Shaping an antibody against an RNA polymerase alpha C-terminal domain protein

A glutamate projects from a helix of the target, an RNA polymerase alpha subunit C-terminal domain-containing protein, and the starting antibody Fv surrounds it with aromatic rings and hydrogen bonds. Every structure and every effect on binding described here is computed, not measured.

Target sequence: MVKQSKTLRICDQGHQYYKSSDCPVCPLCEQQRAVTEDFLAAIAAPARRALENQGITTLRKLASFSEKEILSLHGMGPGSIPKLKQKLEEKGLAFRK

Starting design: VH: QVQLVQSGAEVKKPGASVKVSCKASGYTFTDHFIHWVRQAPGQGLEWVGWISPSFGYTFYAQKFRGRVTMTRDTSISTAYMELSRLRSDDTAVYYCARQDNGTYGAVRYLAPWGRGTLVTVSS VL: QAVLTQPPSVSGAPGQRVTISCTGSSSNLGGGEAVHWYQQLPGTAPKLLIYENNKRPSGVPDRFSGSKSGTSASLAITGLQAEDEADYYCQSEDTSTNRLVFGGGTQLTVL

Computed backbone of the complex, before any changes:
């Protein structure tokens, strides 16, 4: 049973898509994010948002910060640090000293 | 005080394998990647790859994929490089070198270097 | 291809200034990656000489200096001395392949 028809949406990046809900998330932007930045998908959502709010969306950018600086971000639990270290190490990178 | 001590020279026949060791001292072994770089006689430096010390991830130059295996034993602070199916053009000095990241973790350079291990491949 | 380009050789007389160039591409030096330099004396392992474009490790005299602009970098040696006769390599990173990349090396001869 269809409860609501889909409506056309246009995101801030110009993508056109249809949704049946009021959720503002553009699926194309989210798909590109998931494919491009797999380390963000590997951590809990609060930690992911903490990094995104600071513009830290690549491993090379993450590596410009120390562990302490990252742990100080709101929403960053200490349990996320080992996963971030692992993701950096997979690519030959490390946190700033 | 930071040192990388490599195993001694090797003479091998074509088709054999060689395993070179690199024992680290003077620093926390699990804090730094180890790179392997080779130099054929009279030639320049050729990067072979790296091994991460904590998790053991490896990344090899395309030329060596399928023939090189890098491992480490964190209990004795030692990295290894094994090269199989040796050919005469694998004759080179093989260096291990420690990755240092300076101020930023994305900046990567090599210090110190081991003294090198000569591998000679001849029939 | 993708190898940093250095002149095969340079020479200078004692006391002179010499420079060694290192030219890359947009995927390494031109992309903002740092350059590092190594000195290899005859029969020895390479030794870090300059890191992060222009920084000197402890024990490297200030007559060695480095610079980087765009896709090019340069090592300068002033007050050239006989013991500077060595091979010099630049090194950077290729962000597109996540690899370390080296220059082909420059043989410095002191006349």
């Amino acid at each position: 049973m269809v409860k609501q028809s889909k409506t056309l949406r246009i995101c801030d990046q110009g993508h056109q898509y249809y949704k049946s809900s009021d959720c503002p998330v553009c699926p194309l932007c989210e798909q590109q994010r998931a494919v491009t930045e797999d380390f963000l998908a590997a951590i809990a959502a609060p930690a992911r948002r903490a990094l995104e709010n600071q513009g830290i969306t690549t491993l090379r950018k993450l590596a410009s910060f120390s562990e302490k600086e990252i742990l100080s971000l709101h929403g960053m639990g200490p349990g996320s640090i080992p996963k971030l270290k692992q993701k950096l190490e997979e690519k030959g990178l490390a946190f700033r000293k | 005080q930071v040192q990388l001590v490599q195993s001694g020279a090797e003479v091998k026949k074509p088709g054999a394998s060689v395993k070179v060791s690199c024992k680290a001292s003077g620093y926390t072994f699990t804090d730094h990647f180890i790179h392997w770089v080779r130099q054929a006689p009279g030639q320049g430096l050729e990067w072979v790859g790296w091994i991460s010390p904590s998790f053991g991830y490896t990344f090899y130059a395309q030329k060596f994929r399928g023939r090189v295996t890098m491992t480490r034993d964190t209990s004795i602070s030692t990295a290894y490089m094994e090269l199989s199916r040796l050919r005469s053009d694998d004759t080179a000095v093989y260096y291990c070198a420690r990755q240092d990241n300076g101020t930023y973790g994305a900046v990567r350079y090599l210090a110190p270097w081991g003294r090198g291990t000569l591998v000679t491949v001849s029939s | 291809q993708a190898v940093l380009t250095q002149p095969p050789s340079v020479s200078g007389a004692p006391g002179q200034r010499v420079t060694i160039s290192c030219t890359g591409s947009s995927s390494n030096l031109g992309g903002g990656e740092a350059v590092h330099w190594y000195q290899q004396l005859p029969g020895t392992a390479p030794k870090l000489l300059i890191y992060e474009n222009n920084k000197r490790p402890s024990g490297v005299p200030d007559r060695f200096s480095g610079s980087k602009s765009g896709t090019s970098a340069s090592l300068a040696i002033t007050g050239l001395q006989a013991e500077d006769e060595a091979d010099y390599y630049c090194q950077s990173e290729d962000t597109s392949t996540n690899r370390l990349v080296f220059g082909g090396g420059t043989q410095l001869t002191v006349l």

Antibody residues carry the prefix VH or VL, and numbering runs sequentially along each chain instead of following an antibody scheme. The glutamate is target E89. CDR-H2 covers it and its neighbours, target Q86 and E90, while VH F33 and W50 rest against the end of the helix around target G92. Further out, VH D100 pairs with target K97, and VL E33 and E93 pair with target R60. Each variant is built from, and compared with, the best design so far, called the working design.

With VH F55N/Y57K, predicted binding deteriorates sharply. Both original rings lie against target Q86 and E89, and the tyrosine hydrogen-bonds to target Q86 and E90. The variant cannot be placed reliably, so its contacts are unknown. Losing both rings is a plausible cause, but the swaps cannot be judged separately.

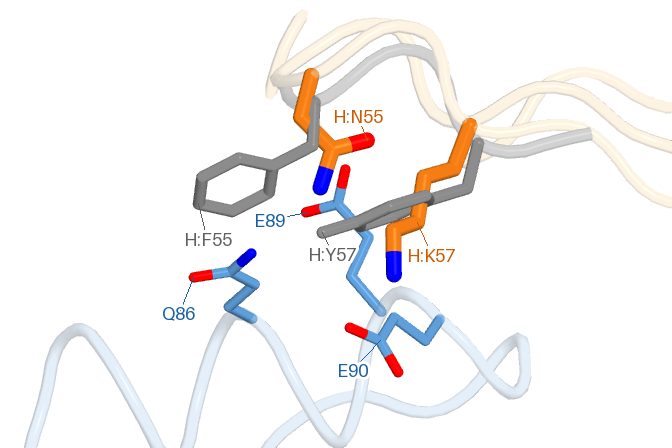
VH F55N/Y57K overlaid on the earlier pose beside target Q86, E89 and E90, with old side chains gray, new ones orange and target residues blue. In every panel, a dashed line is a polar contact in that particular model; the text counts only contacts that most of the models share.

For VH F33K/F55E/G102W, the computed result is a large loss, again without a trustworthy pose. Charges replace two rings that flank target E89, and a bulky tryptophan replaces a glycine with no stable contact. Lost packing, repulsion between glutamates or crowding could each contribute.

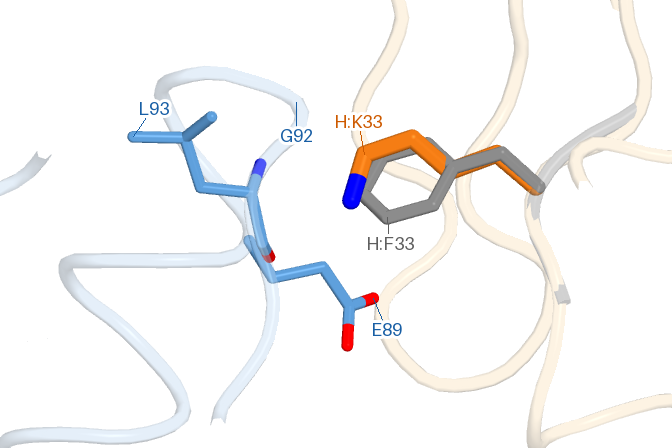
VH F33K overlaid on the earlier pose beside target E89, G92 and L93.

VH P53L is a predicted gain for binding and enters the working design. Proline and leucine both only graze target E89, so the contacts do not explain it. Releasing proline's constraint on the backbone may help CDR-H2 settle.

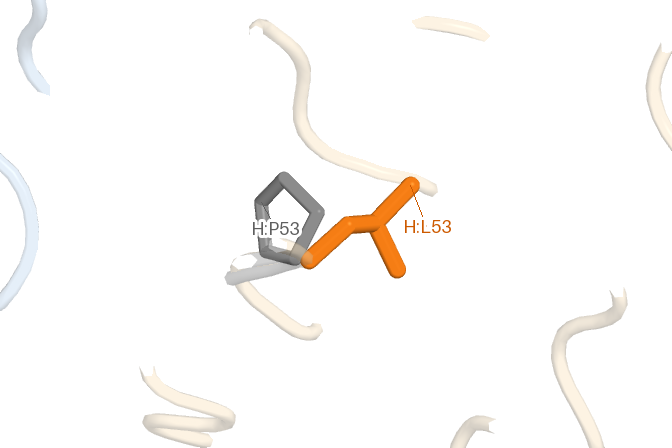
VH P53L, with no target residue near enough to draw.

With VH Y57H/T103N/Y104F, modelled binding deteriorates. VH H57 still lies against target E89 and E90, but lacks the tyrosine's hydrogen bonds and its contact with target Q86. VH residue 104 trades a backbone hydrogen bond with target S64 for packing against target R96, while VH residue 103 stays peripheral. The smaller ring at VH 57 may cover the helix less well, though that swap is not isolated.

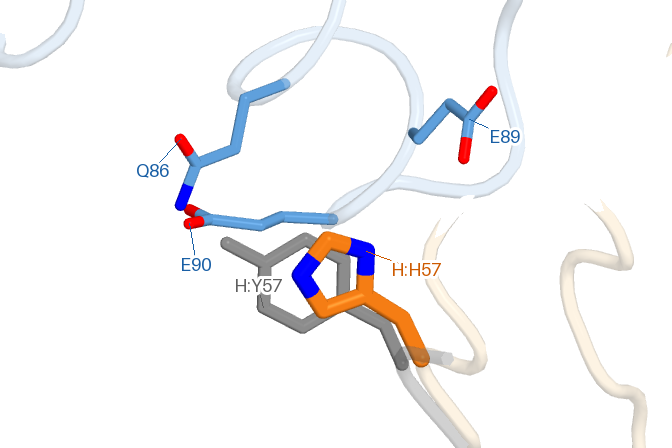
VH Y57H beside target Q86, E89 and E90.

For VH S54R, the prediction is a gain over the working design, and the swap is kept. The serine by now only brushes target E89, whereas arginine lies along it and forms a salt bridge. VH F55 also reaches target K85, and VH R108 bonds to the backbone of target G92. These additions appear to outweigh the nearby positive charge of target K85 and the loss of some contact from VH S52 and F55 to the glutamate.

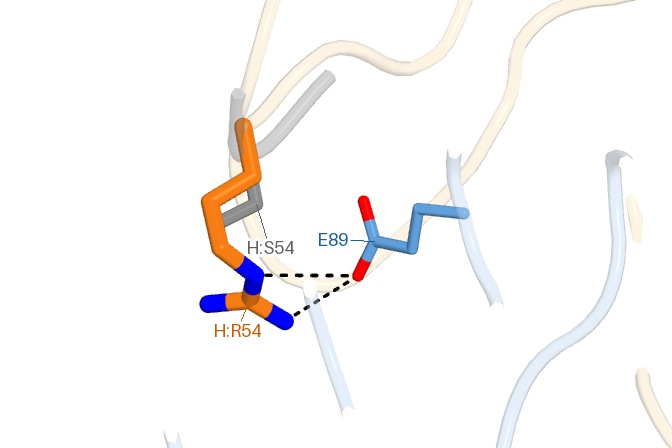
VH S54R beside target E89.

VH Q99P/D100T is a large loss for predicted binding. VH Q99 hydrogen-bonds to the backbone of target G92 and VH D100 pairs with target K97, but neither replacement holds a steady contact. A new bond from VH N101 to the backbone of target A94 evidently falls short of compensating. Proline may also distort the base of CDR-H3.

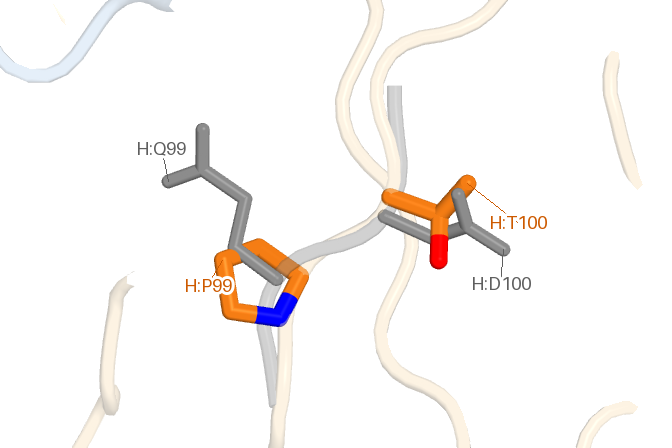
VH Q99P/D100T, with no target residue near enough to draw.

With VH T103S/Y104T, computed binding improves, and both swaps carry forward. The smaller VH T104 lightly touches target A63 and S64 as well as R96. However, VH residue 103 loses its backbone hydrogen bond to target R96, and the salt bridge from VH D100 to target K97 disappears. The contacts leave this gain unexplained.

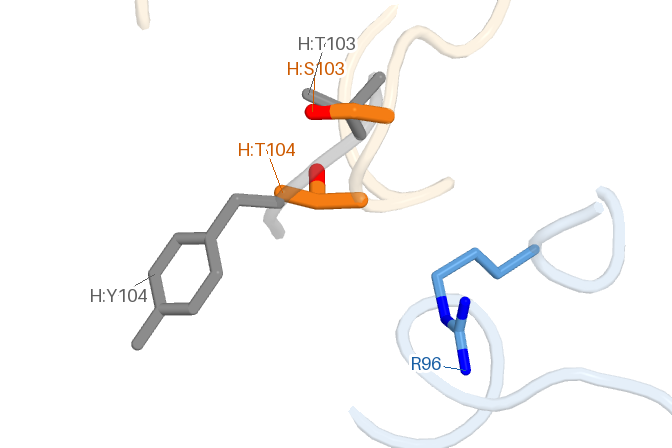
VH T103S/Y104T beside target R96.

For VH F55Y/Y57F, the predicted result is near parity, so the working design stays as it is. Both rings remain against the helix, although VH Y55 does not pack against target K85 and VH F57 lacks the hydroxyl that bonded to target Q86 and E90. The VH D100 salt bridge returns. This suggests that the ring at VH 57 matters more than its hydroxyl, unless the other changes mask a cost.

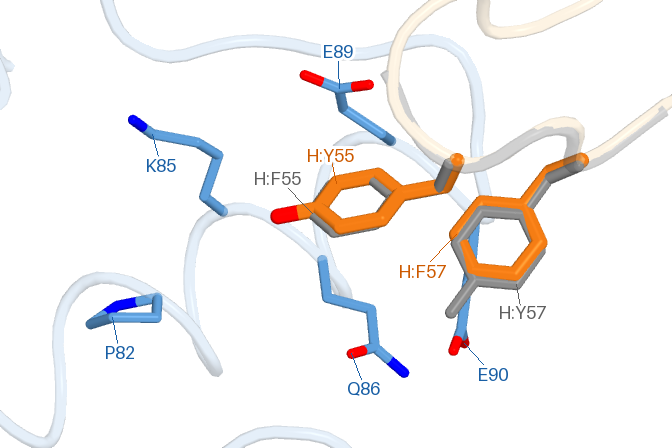
VH F55Y/Y57F beside target P82, K85, Q86, E89 and E90.

VH G105V is a loss for modelled binding. Glycine skims target A63, A94 and R96, whereas valine only grazes target S64. Neighbouring residues gain contacts, including VH A106 against target A63, without rescuing the variant. A side chain here probably keeps the loop from its preferred shape or approach.

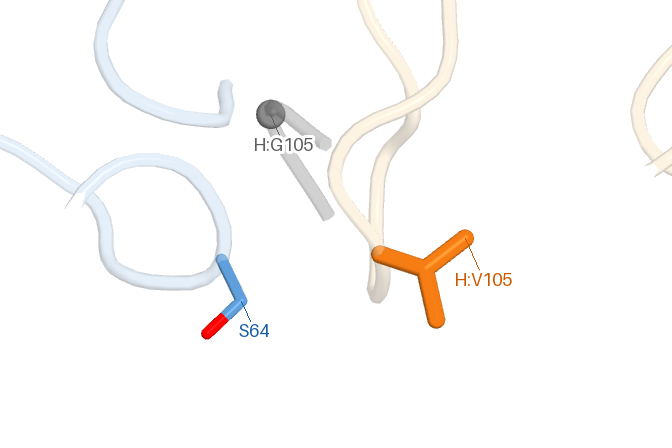
VH G105V beside target S64.

With VH R108G, expected binding deteriorates. Arginine makes only glancing contact with target K91 and G92, and glycine makes no steady contact at all. Target R60 loses a hydrogen bond from the VH A106 backbone and gains one from VL N98, and the VH D100 salt bridge returns. Since little direct contact is removed, the cost may come from a more flexible CDR-H3.

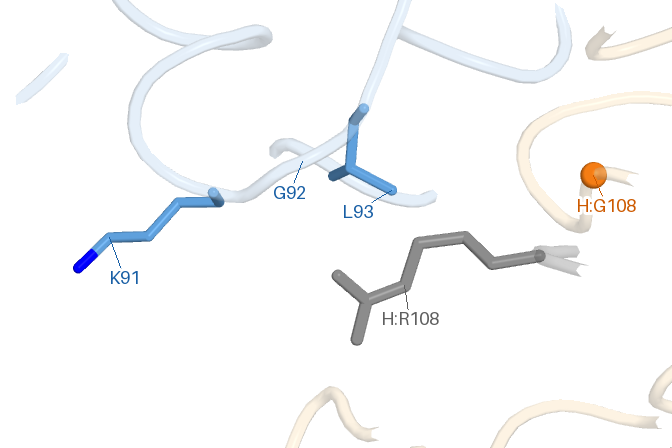
VH R108G beside target K91, G92 and L93.

For VH S52H/G105Y/A106Q, the computed result is a large loss, with no dependable pose. In the working design, VH S52 hydrogen-bonds to target E89, VH G105 lies near the target's surface, and the VH A106 backbone bonds to target R60. Each swap enlarges a small residue, so crowding is plausible, though none can be singled out.

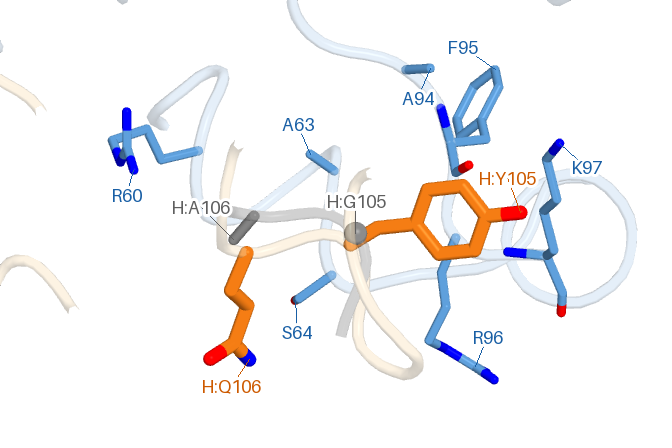
VH G105Y/A106Q overlaid on the earlier pose beside target R60, A63, S64 and A94 through K97.

VH R108L is roughly binding-neutral in the prediction and is not adopted. Leucine just reaches target G92. As with glycine at this position, the VH A106 bond to target R60 goes and the VH D100 salt bridge returns, so those changes do not explain the difference between the two variants. Side-chain bulk, perhaps supporting the loop, seems more useful here than positive charge.

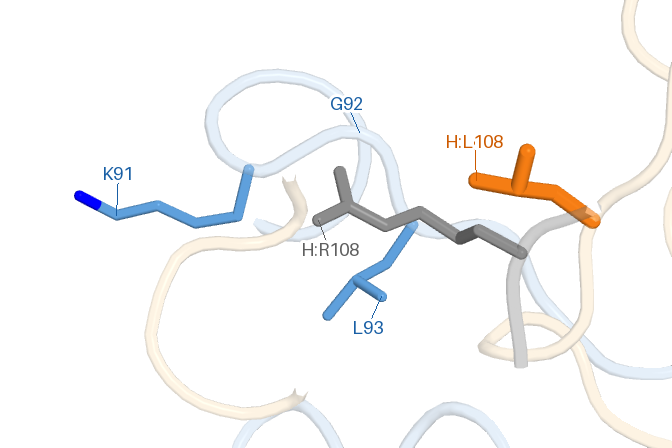
VH R108L beside target K91, G92 and L93.

With VH Y57R, predicted binding deteriorates sharply. The tyrosine spans target Q86, E89 and E90, while the arginine variant has no reliable placement. A positive charge looks attractive beside two glutamates, but this single swap suggests it cannot substitute for a flat ring. That reading also fits the earlier variants: phenylalanine is tolerated, the smaller histidine accompanies a loss, and lysine a large one.

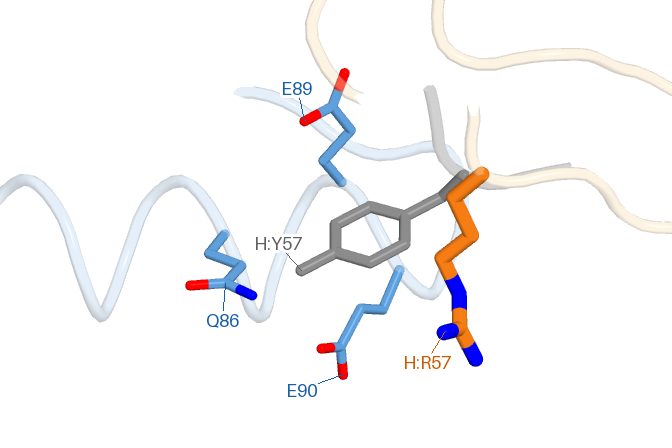
VH Y57R beside target Q86, E89 and E90.

For VH F55Y/A111D with VL E93D, the modelled result is a gain, and all three swaps join the working design. VH Y55 preserves the packing against target K85, Q86 and E89. VH residue 111 has no stable contact before or after, and the shorter VL D93 gives up the salt bridge to target R60, which also loses its bond from VH A106. Meanwhile, target K97 gains a salt bridge from VH D100 and a backbone hydrogen bond from VH N101. A better-seated CDR-H3 may explain the gain, but no single swap can take the credit.

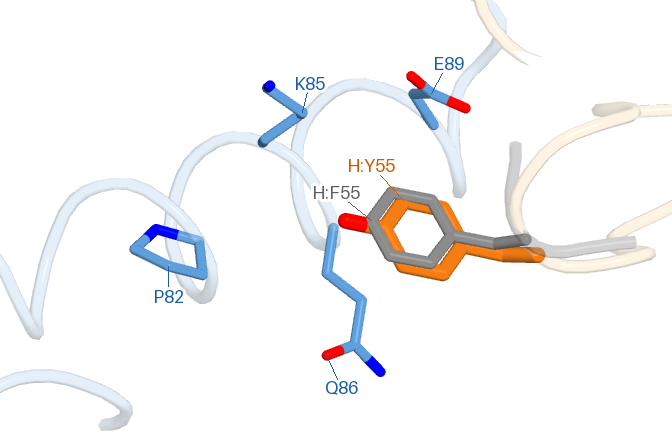
VH F55Y beside target P82, K85, Q86 and E89.

VH Y55S/G105L/R108N is a large loss for computed binding and leaves the pose uncertain. It removes the ring covering target K85, Q86 and E89, along with the arginine that now bonds to the backbone of target G92. It also replaces VH G105, which now makes backbone-to-backbone hydrogen bonds with target A63 and A94. Any of these could be costly.

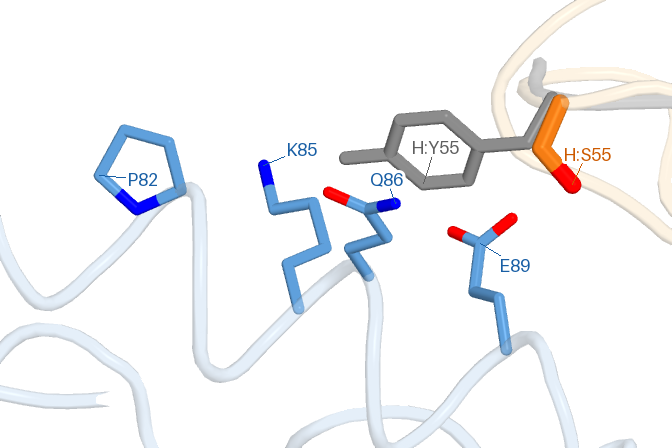
VH Y55S overlaid on the earlier pose beside target P82, K85, Q86 and E89.

With VH Y55N/N101D, predicted binding deteriorates greatly. The new contacts look reasonable in isolation: VH N55 hydrogen-bonds to target E89, and VH D101 forms a salt bridge with target K97. Yet the pose shifts, and VH S52, Y57 and D100 lose their polar links to target E89, E90 and K97, respectively. The new polar contacts seem merely to displace existing ones, while the ring's packing goes unreplaced.

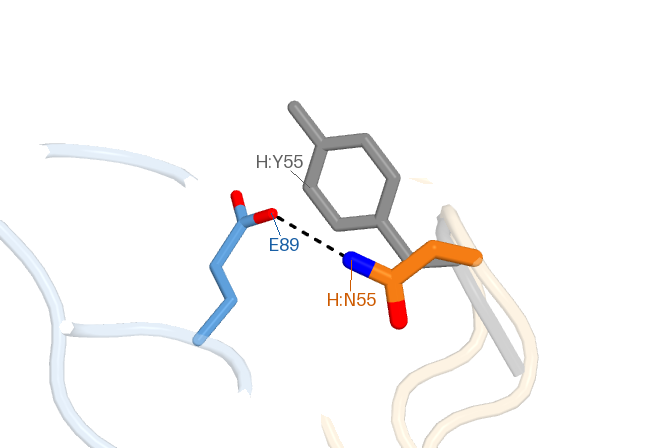
VH Y55N beside target E89.

For VH G105M, the prediction is a loss relative to the working design. The glycine's backbone bonds to target A63 and A94 give way to a faint contact with target R96. VH G102 and S103 find new backbone bonds, but packing against target S64 and K85 is lost. As with valine, a side chain probably obstructs the loop's close approach.

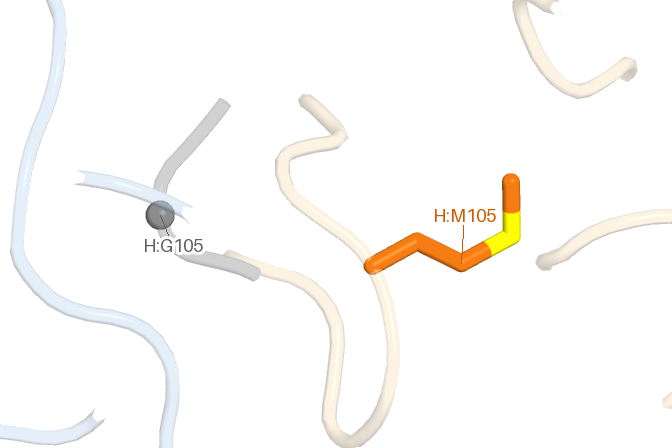
VH G105M, with no target residue near enough to draw.

The best design overall therefore carries VH P53L/S54R/F55Y/T103S/Y104T/A111D and VL E93D. Its predicted binding is far better than that of the starting design, and its interface is modelled with confidence.

Final design: VH: QVQLVQSGAEVKKPGASVKVSCKASGYTFTDHFIHWVRQAPGQGLEWVGWISLRYGYTFYAQKFRGRVTMTRDTSISTAYMELSRLRSDDTAVYYCARQDNGSTGAVRYLDPWGRGTLVTVSS VL: QAVLTQPPSVSGAPGQRVTISCTGSSSNLGGGEAVHWYQQLPGTAPKLLIYENNKRPSGVPDRFSGSKSGTSASLAITGLQAEDEADYYCQSDDTSTNRLVFGGGTQLTVL

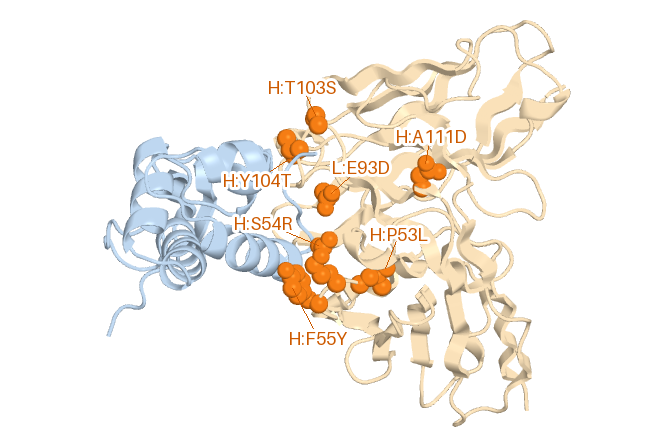
The final complex, with the target pale blue, the antibody pale orange and side chains that differ from the start as orange spheres.

On the target helix, the predictions favor aromatic cover combined with well-placed polar groups. That means phenylalanine or tyrosine at VH 55 and 57 across target K85, Q86, E89 and E90, with arginine at VH 54 pairing with target E89. The small hydrogen-bonding VH S52 and the rings of VH F33 and W50 complete this patch, though none is tested alone. Just behind it, leucine is preferred to proline at VH 53.

In CDR-H3, the predictions favor glycine at VH 105, where the backbone meets target A63 and A94, the small polar pair VH S103 and T104, and a substantial side chain such as arginine or leucine at VH 108. The best design also keeps VH Q99 bonded to the backbone of target G92, VL N98 bonded to that of target K91, and the acidic VH D100 and VL E33 opposite target K97 and R60.

The changes to avoid are a long positive side chain at VH 57, added bulk at VH 105 and glycine at VH 108. Removing the ring at VH 55 and replacing VH Q99 and D100 also look unfavorable, although that evidence comes only from combined swaps. An added salt bridge appears worthwhile on this target only when the surrounding aromatic packing survives.